Designing an antibody against a PASTA domain-containing protein

A surface that mixes charged and greasy side chains poses an awkward chemical problem: a binder must cover the greasy parts without stranding charges away from water. This site, on a PASTA domain-containing protein from Eubacteriales, scatters glutamates and arginines among leucines, isoleucines and a methionine.

Target: MVNMPNVLGMRLEDALAECRAQGVEPEIVMTLPPKGREQGTIRVIRAKEGVLTVSRFEDELSPVVQ

Starting antibody Fv: VH: QVQLVQSGAEVRKPGASVKVSCKASGDNFMLKTHSWVRQAPGQGLEWMGGILPILGTANYAQAFQGRVTITANESTSTAYMELSSLRSEDTAIYYCARGLTPSYSNLYWGAGTLVTVSS VL: DIQMTQSPSTLSASIGDRVTITCRASEGIKRFLAWYQQKPGKAPKLLIYKANDLQSGAPSRFSGSGSGTDFTLTISSLQPDDFATYYCQQHASSLLTFGGGTKLEIK

Predicted starting complex, target first:
């Protein structure tokens, strides 16, 4: 089985970049259907055995006020 | 298992745009990388760009930056490549390809779409 | 963009020969290298990924080796079906690049 880097909680794009840096090419599995959910960030919720399990989350960050 | 069906041959004049489609059959369209690769007559393979549809953003080779747009439509499982400001040297066969995993090793290839740019 | 230099550009060989094709990356790509075979009028076909993993259905006479910047495709005993053009491709970055190709011809 493939050793996974510590990417839990990362945005999917960043997790893929880290996996590439560590020589890992993971599969991706999504825990929720993407239909009807077009907002929010895809984040890693599990990284084991060569598989990144991901889900979409709403971003609740303070906006930058100009 | 996965089949990639490309749109038909196109003829364009210099300065025009062309949009080629690639309909994927099978599962996992959103979770696999889709690439566009062209081959001019008698020349080698040239990667143009690719998209991982779940991320919604495309990456483009430097040579095509500003002229190529790659998009994906989830509901139809179709990837698109649009090339603008066409020149005669853009005459080529345009292939779509899909990765072995969500990585970039292209296991499945379409049959290619001939795009001819002539006056 | 990572540049891929493939050599030789043309290779003449006889059936039964051991054939070696090389590919060099302009920077380290670990083992993120694929090899493709293309015959005239056909789409490319994946032979090897991750530098040395043989794709299902590819003949066992094909092997890949290397890591970092220097990679090799070897055909242990050339068969008639192997006369084609071969391309390497790095998949270490989101900006993929192909080598220039090696046309393998009958001597």
């Amino acid at each position: 089985m493939v050793n996974m880097p510590n990417v839990l909680g990362m945005r999917l794009e960043d997790a893929l970049a880290e996996c590439r840096a560590q020589g890992v090419e993971p599969e991706i599995v999504m825990t929720l259907p993407p239909k009807g959910r077009e907002q929010g960030t895809i984040r890693v919720i599990r990284a084991k055995e060569g598989v990144l399990t991901v889900s979409r989350f709403e971003d609740e960050l303070s906006p930058v006020v100009q | 298992q996965v089949q990639l069906v490309q749109s038909g041959a196109e003829v364009r004049k210099p300065g025009a745009s062309v949009k080629v489609s690639c309909k994927a059959s099978g599962d996992n369209f959103m979770l696999k990388t889709h690439s566009w690769v062209r081959q001019a007559p008698g020349q080698g393979l040239e990667w143009m760009g690719g998209i991982l549809p779940i991320l919604g953003t495309a990456n483009y080779a430097q040579a095509f930056q500003g002229r190529v747009t790659i998009t994906a439509n989830e509901s139809t499982s179709t990837a698109y490549m649009e090339l603008s400001s066409l020149r005669s040297e853009d005459t080529a066969i345009y292939y779509c390809a899909r990765g072995l995993t969500p990585s970039y090793s292209n296991l499945y290839w379409g049959a290619g779409t001939l795009v001819t740019v002539s006056s | 963009d990572i540049q891929m230099t493939q050599s030789p550009s043309t290779l003449s060989a006889s059936i039964g020969d051991r054939v070696t094709i090389t590919c060099r990356a302009s920077e380290g790509i670990k083992r993120f290298l694929a090899w493709y075979q293309q015959k005239p009028g056909k789409a490319p076909k994946l032979l090897i990924y991750k530098a040395n993993d043989l794709q299902s259905g590819a003949p066992s006479r094909f092997s890949g080796s290397g890591s970092g910047t220097d990679f090799t495709l070897t055909i242990s005993s050339l068969q008639p079906d192997d006369f084609a053009t071969y391309y390497c491709q790095q998949h270490a970055s989101s900006l993929l690049t192909f080598g220039g190709g090696t046309k393998l011809e009958i001597k």

All structures here are computed, as is every verdict on whether binding rises, falls or holds; nothing is measured. Numbering runs sequentially along each chain. Antibody residues are marked VH or VL, and unmarked residues belong to the target.

1. Q: What do VL Lys30Met and VL Ala92Lys do to the starting design? The original lysine hydrogen-bonds to the Ala21 backbone, and the alanine's backbone bonds to Arg20. A: The pair is expected to enhance affinity, giving a new working design. VL Met30 lies against Ala21 and Gly23, while VL Lys92 keeps the backbone bond. Nonpolar cover may suit those small target residues.

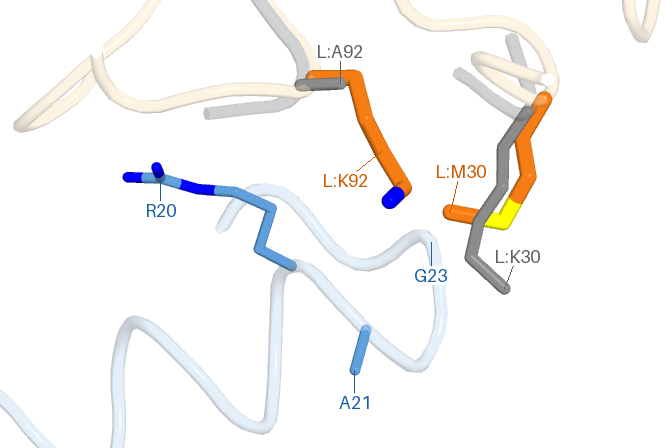
VL Lys30Met and VL Ala92Lys near Arg20, Ala21 and Gly23, with old side chains gray, new ones orange and target residues blue. Throughout, dashed lines are the polar contacts of just the one model drawn; the text goes by what most predictions agree on, which may be fewer bonds.

2. Q: What about VH Pro102Met, VH Tyr104Asp, VL Met30Trp and VL Phe32Arg? The proline contacts Leu16 and Ile28, the tyrosine grazes Arg20, the methionine covers Ala21 and Gly23, and the phenylalanine spans Arg20, Gly23 and Glu25. A: This candidate is expected to reduce affinity and is dropped. Its placement on the target is too uncertain for contacts to explain why.

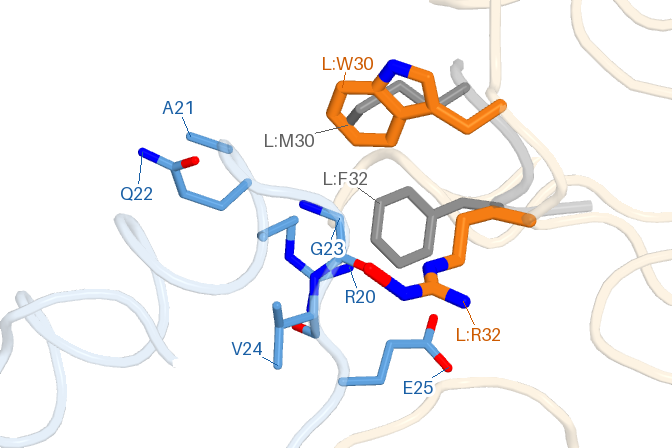
VL Phe32Arg and VL Met30Trp with the target stretch from Arg20 to Glu25.

3. Q: How do VH Lys32Arg and VH Pro102Asn fare? The lysine forms a salt bridge with Glu27, and the proline rests on Leu16 and Ile28. A: Predicted affinity holds steady, so the working design stays. Both replacements keep the same partners, which may explain the tie, although VL Lys50 loses contact with Glu25.

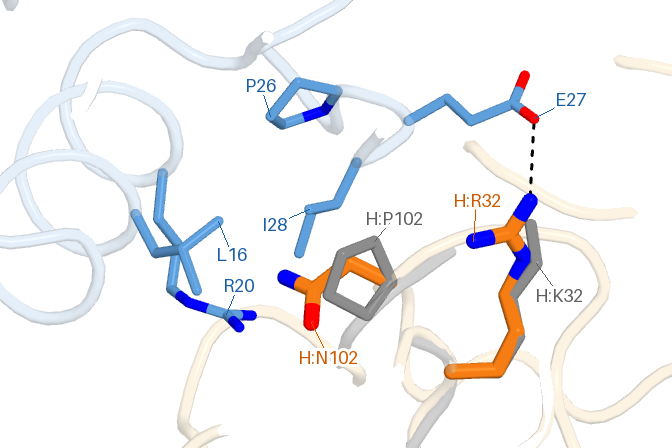
VH Pro102Asn and VH Lys32Arg near Leu16, Glu27 and Ile28.

4. Q: Do VH Thr57Lys and VL Ser94Thr matter, when neither original residue touches the target consistently? A: They are expected to enhance affinity, and both are kept. VH Lys57 forms a salt bridge with Glu13, while VL Thr94 brushes Arg20. The longer, positive side chain plausibly reaches a charge that threonine cannot, though its effect is not isolated.

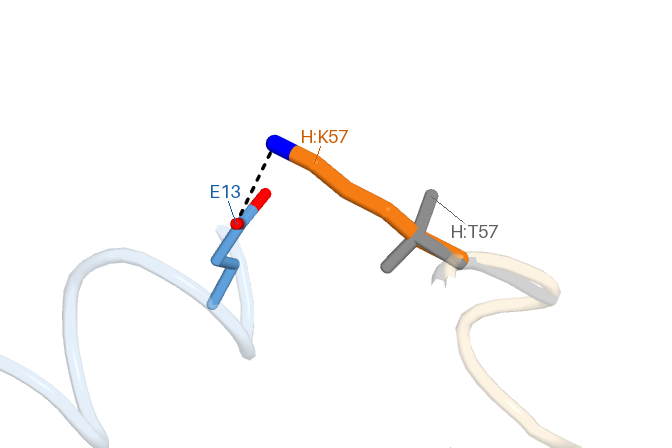
VH Thr57Lys beside Glu13.

5. Q: What happens with VH Pro102Asn and VL Leu95Val? The proline now sits against Glu27 and Ile28, and the leucine has no lasting contact. A: Affinity is expected to stay much the same, and neither is adopted. The asparagine skims Glu25, Pro26 and Ile28, and the valine stays clear. A regained bond from the VL Lys92 backbone to Arg20 may offset the looser packing.

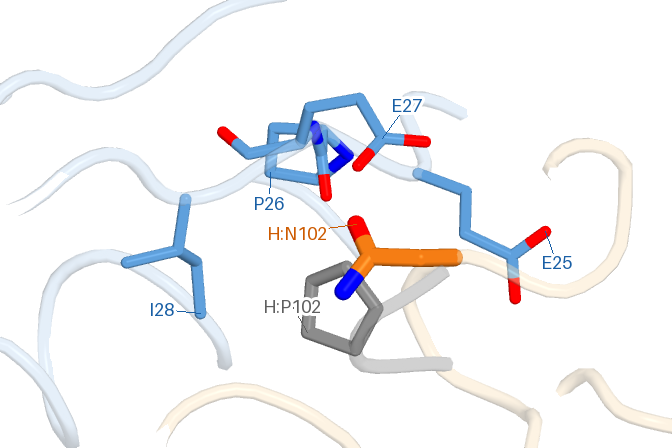
VH Pro102Asn with Glu25, Pro26, Glu27 and Ile28.

6. Q: What comes of VH Met30Ser, VH Thr101Pro, VH Pro102Asn and VL His91Ser? The methionine has no steady partner, the threonine grazes Pro26 and Glu27, the proline contacts Glu27 and Ile28, and the histidine hydrogen-bonds to Glu25. A: All four are carried forward, as together they are expected to enhance affinity. VH Pro101 meets Glu27, VH Asn102 touches the target lightly, and VH Ser30 stays clear. VL Ser91 gives up Glu25 but bonds to Arg20 through its backbone. Nearby, VH Tyr104 gains contact with Arg20 and a backbone hydrogen bond to Glu25. Moving the rigid proline may help reshape this loop, CDR-H3.

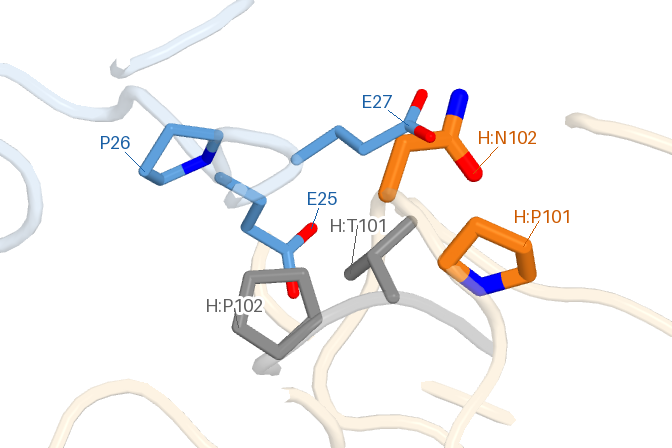
VH Pro102Asn and VH Thr101Pro near Glu25, Pro26 and Glu27, with the old binder overlaid on the new pose.

7. Q: How does VH Lys32Arg do alongside VL Asn52Ser and VL Asp53Thr? The lysine now only grazes Ile28, and neither VL residue has a steady contact. A: The trio is expected to enhance affinity and joins the working design. Arginine restores the Glu27 salt bridge, while the VL replacements remain off the target. In candidate 3 lysine already makes that bridge, perhaps leaving arginine nothing to add.

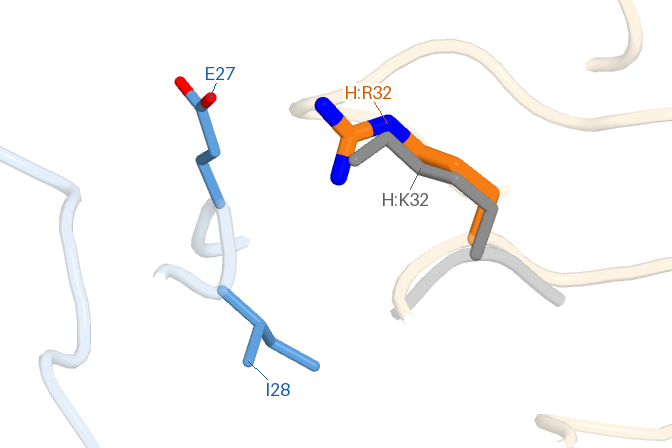
VH Lys32Arg beside Glu27 and Ile28.

8. Q: What follows from VH Leu52Phe and VH Ser103Asn? The leucine brushes Leu16 and Ile28, and the serine hydrogen-bonds to Glu25. A: These mutations are expected to reduce affinity sharply and are discarded. Phenylalanine meets Leu16 and Ile28 more fully, but asparagine touches Glu25 without bonding, and VH Tyr104 loses its backbone bond there too. Extra packing apparently cannot repay the lost hydrogen bonds.

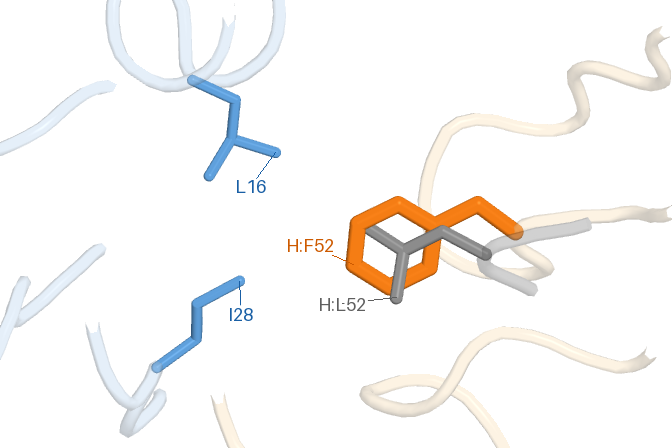
VH Leu52Phe with Leu16 and Ile28.

9. Q: Where do VH Lys57His and VL Phe32Val lead? The lysine pairs with Glu13, and the phenylalanine covers Arg20, Gly23 and Glu25. A: Little change in affinity is predicted, and the working design stands. Histidine scarcely reaches Glu13, and valine keeps only Gly23 and Glu25. A new hydrogen bond from VL Ser91 to Glu25 may compensate, or the salt bridge may contribute little.

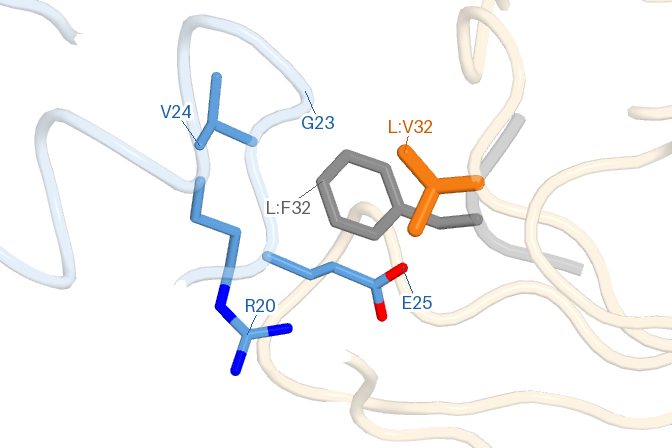
VL Phe32Val near Arg20, Gly23 and Glu25.

10. Q: What of VH Thr33Ile, VH Ser105Ala and VH Asn106Phe, all at positions without steady target contact? A: The set is expected to reduce affinity and is left behind. The new residues also stay off the target, so contacts do not explain the result.

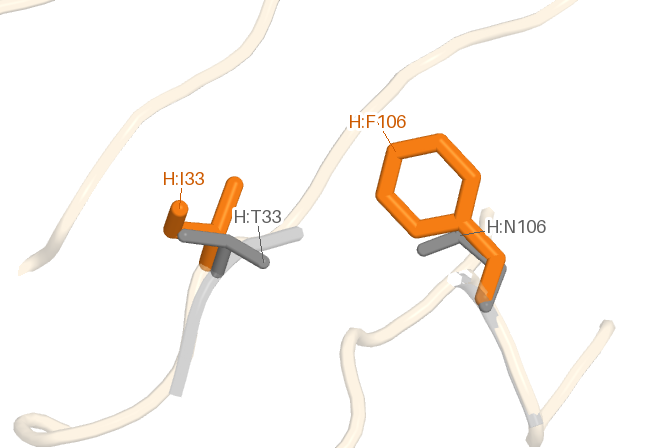
VH Thr33Ile and VH Asn106Phe, with no target residue close enough to draw.

11. Q: How do VL Phe32Glu and VL Leu96Ile compare with the working design? The ring lies across Arg20, Gly23 and Glu25, and the leucine just reaches Arg20. A: Predicted affinity falls, so neither is kept. Both positions lose Arg20, and the new glutamate sits close to Glu25. Repulsion between the two negative charges is a likely contributor.

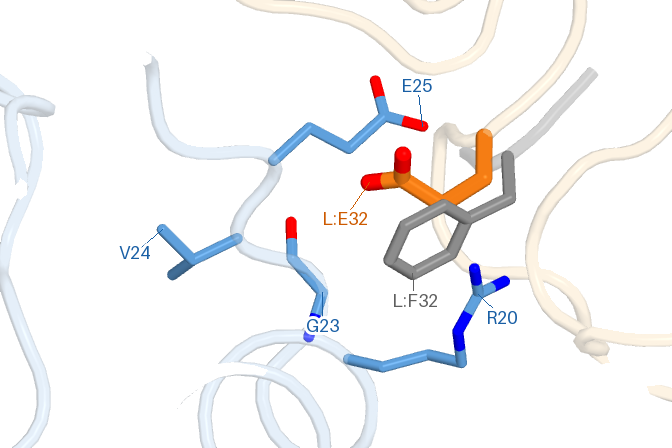
VL Phe32Glu near Arg20, Gly23 and Glu25.

12. Q: What do VH Arg32Lys, VH Leu55Ile, VH Pro101Ala and VL Ser93Lys bring? The arginine and proline engage Glu27, the leucine contacts Leu12 and Glu13, and the serine's backbone bonds to Arg20. A: They are expected to reduce affinity greatly and are rejected. Isoleucine and alanine keep their predecessors' partners, but the Glu27 salt bridge, that Arg20 bond and the VH Tyr104 bond to Glu25 all disappear. These polar losses probably add up.

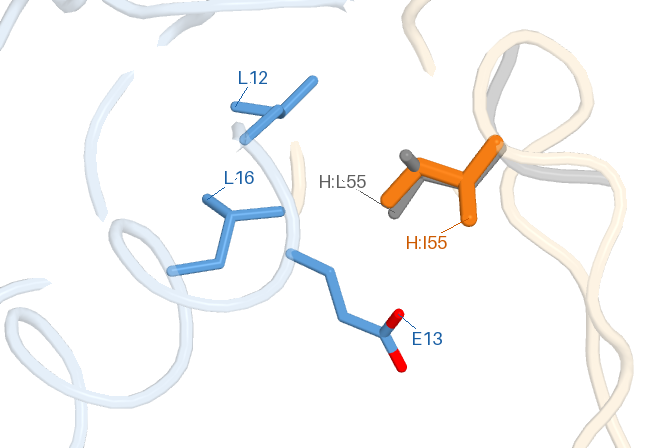
VH Leu55Ile with Leu12, Glu13 and Leu16.

13. Q: What happens with VH Tyr104Trp and VL Phe32Ile? Both original rings contact Arg20 and Glu25, and the tyrosine's backbone also bonds to Glu25. A: The pair is expected to preserve affinity, leaving the working design as it is. Tryptophan keeps those interactions and adds Pro26, while isoleucine loses Arg20. The surviving backbone bond may matter more than which ring is attached.

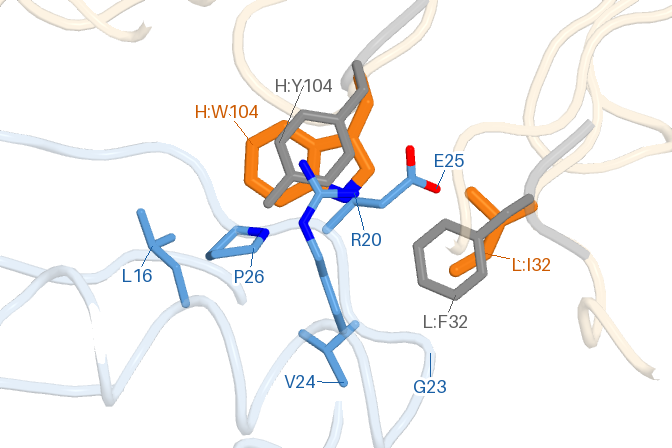
VH Tyr104Trp and VL Phe32Ile near Arg20, Gly23, Glu25 and Pro26.

14. Q: How about VH Ile54Tyr, VH Leu55Arg, VL Lys92Glu and VL Thr94Arg? The isoleucine rests on the target's Met30 and Ile42, the leucine on Leu12 and Glu13, and both VL residues engage Arg20. A: A steep drop in predicted affinity rules this candidate out. No reliable bound arrangement emerges, so the loss cannot be traced to particular contacts.

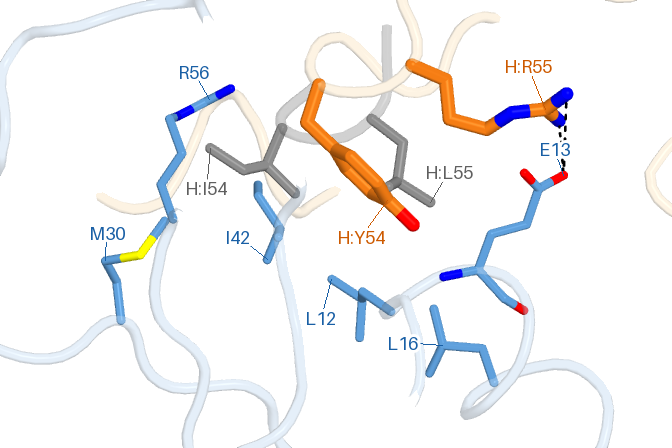
VH Ile54Tyr and VH Leu55Arg with the target's Leu12, Glu13, Met30 and Ile42.

15. Q: What is the effect of VH Leu52Ser and VH Leu55Thr? The first leucine skims Leu16 and Ile28, and the second covers Leu12 and Glu13. A: This pair is expected to reduce affinity substantially and is set aside. Serine makes no steady contact, threonine loses Leu12, and VH Ile54 leaves the target's Met30. The VH Tyr104 bond to Glu25 also goes. Small polar side chains probably cover this greasy patch poorly.

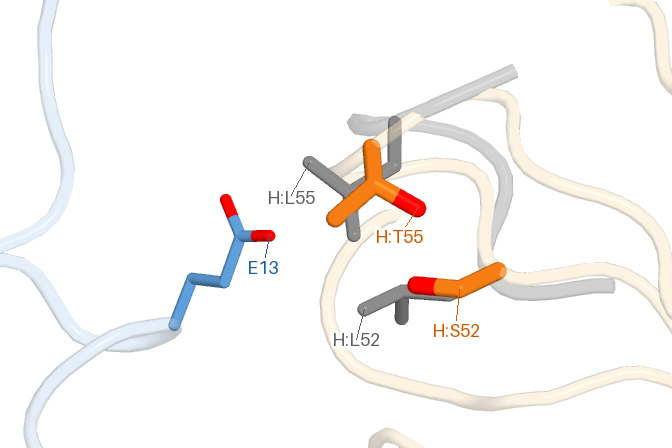
VH Leu55Thr and VH Leu52Ser near Glu13, with the old binder overlaid on the new pose.

16. Q: How do VH Asn106His and VL Phe32Ile turn out? The asparagine has no regular partner, and the phenylalanine spans Arg20, Gly23 and Glu25. A: Expected affinity is about level, and neither is adopted. Histidine stays clear, while isoleucine retains Gly23 and Glu25. Added contact from VL Met30 to Gln22 and Gly23 may balance the loss of Arg20.

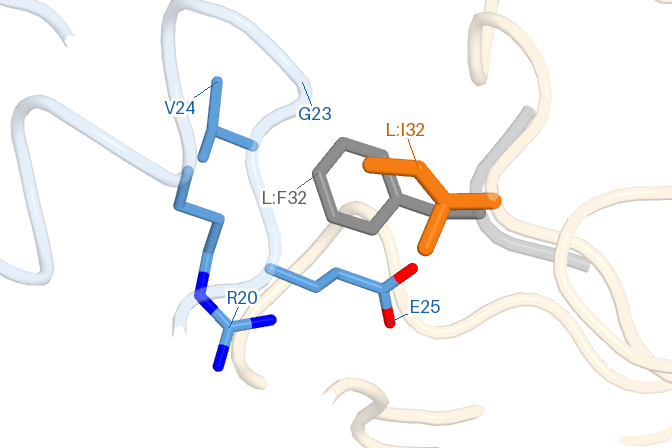
VL Phe32Ile near Arg20, Gly23 and Glu25.

The best design overall is candidate 7, which also carries the mutations of candidates 1, 4 and 6. Its interface is modelled with confidence, and it is expected to bind far better than the starting antibody.

Final design: VH: QVQLVQSGAEVRKPGASVKVSCKASGDNFSLRTHSWVRQAPGQGLEWMGGILPILGKANYAQAFQGRVTITANESTSTAYMELSSLRSEDTAIYYCARGLPNSYSNLYWGAGTLVTVSS VL: DIQMTQSPSTLSASIGDRVTITCRASEGIMRFLAWYQQKPGKAPKLLIYKASTLQSGAPSRFSGSGSGTDFTLTISSLQPDDFATYYCQQSKSTLLTFGGGTKLEIK

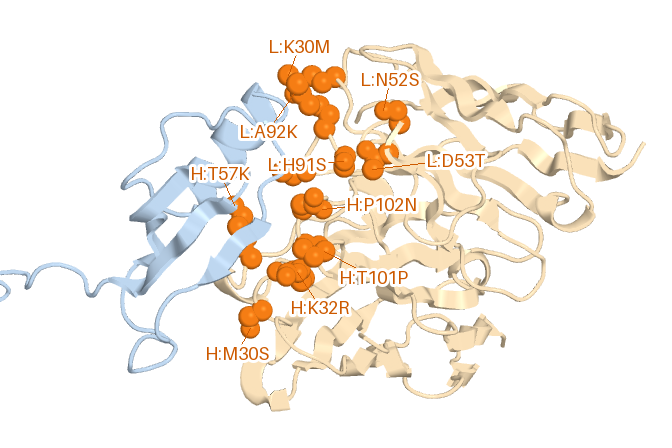
The final complex, with the target pale blue, the binder pale orange and side chains that differ from the start as orange spheres.

What does this target want from a binder? Every candidate combines mutations, so individual roles remain inferences. The predictions favor hydrogen bonds to Glu25 from VH Ser103 and from the backbone of an aromatic residue at VH 104; three of the steepest declines lose that backbone bond. They favor VH Arg32 and VH Pro101 against Glu27, and backbone bonds from VL 91 to 93 around Arg20. VH Lys57 suits Glu13 but appears replaceable.

For nonpolar cover, the predictions favor VH Leu31, VH Ile54 and VH Leu55 over the target's Leu12, Ile28, Met30 and Ile42, with phenylalanine, isoleucine or valine at VL 32. They argue against either charge at VL 32, against small polar residues at VH 52 and VH 55 together, and against trading the Glu25 hydrogen bonds for extra packing.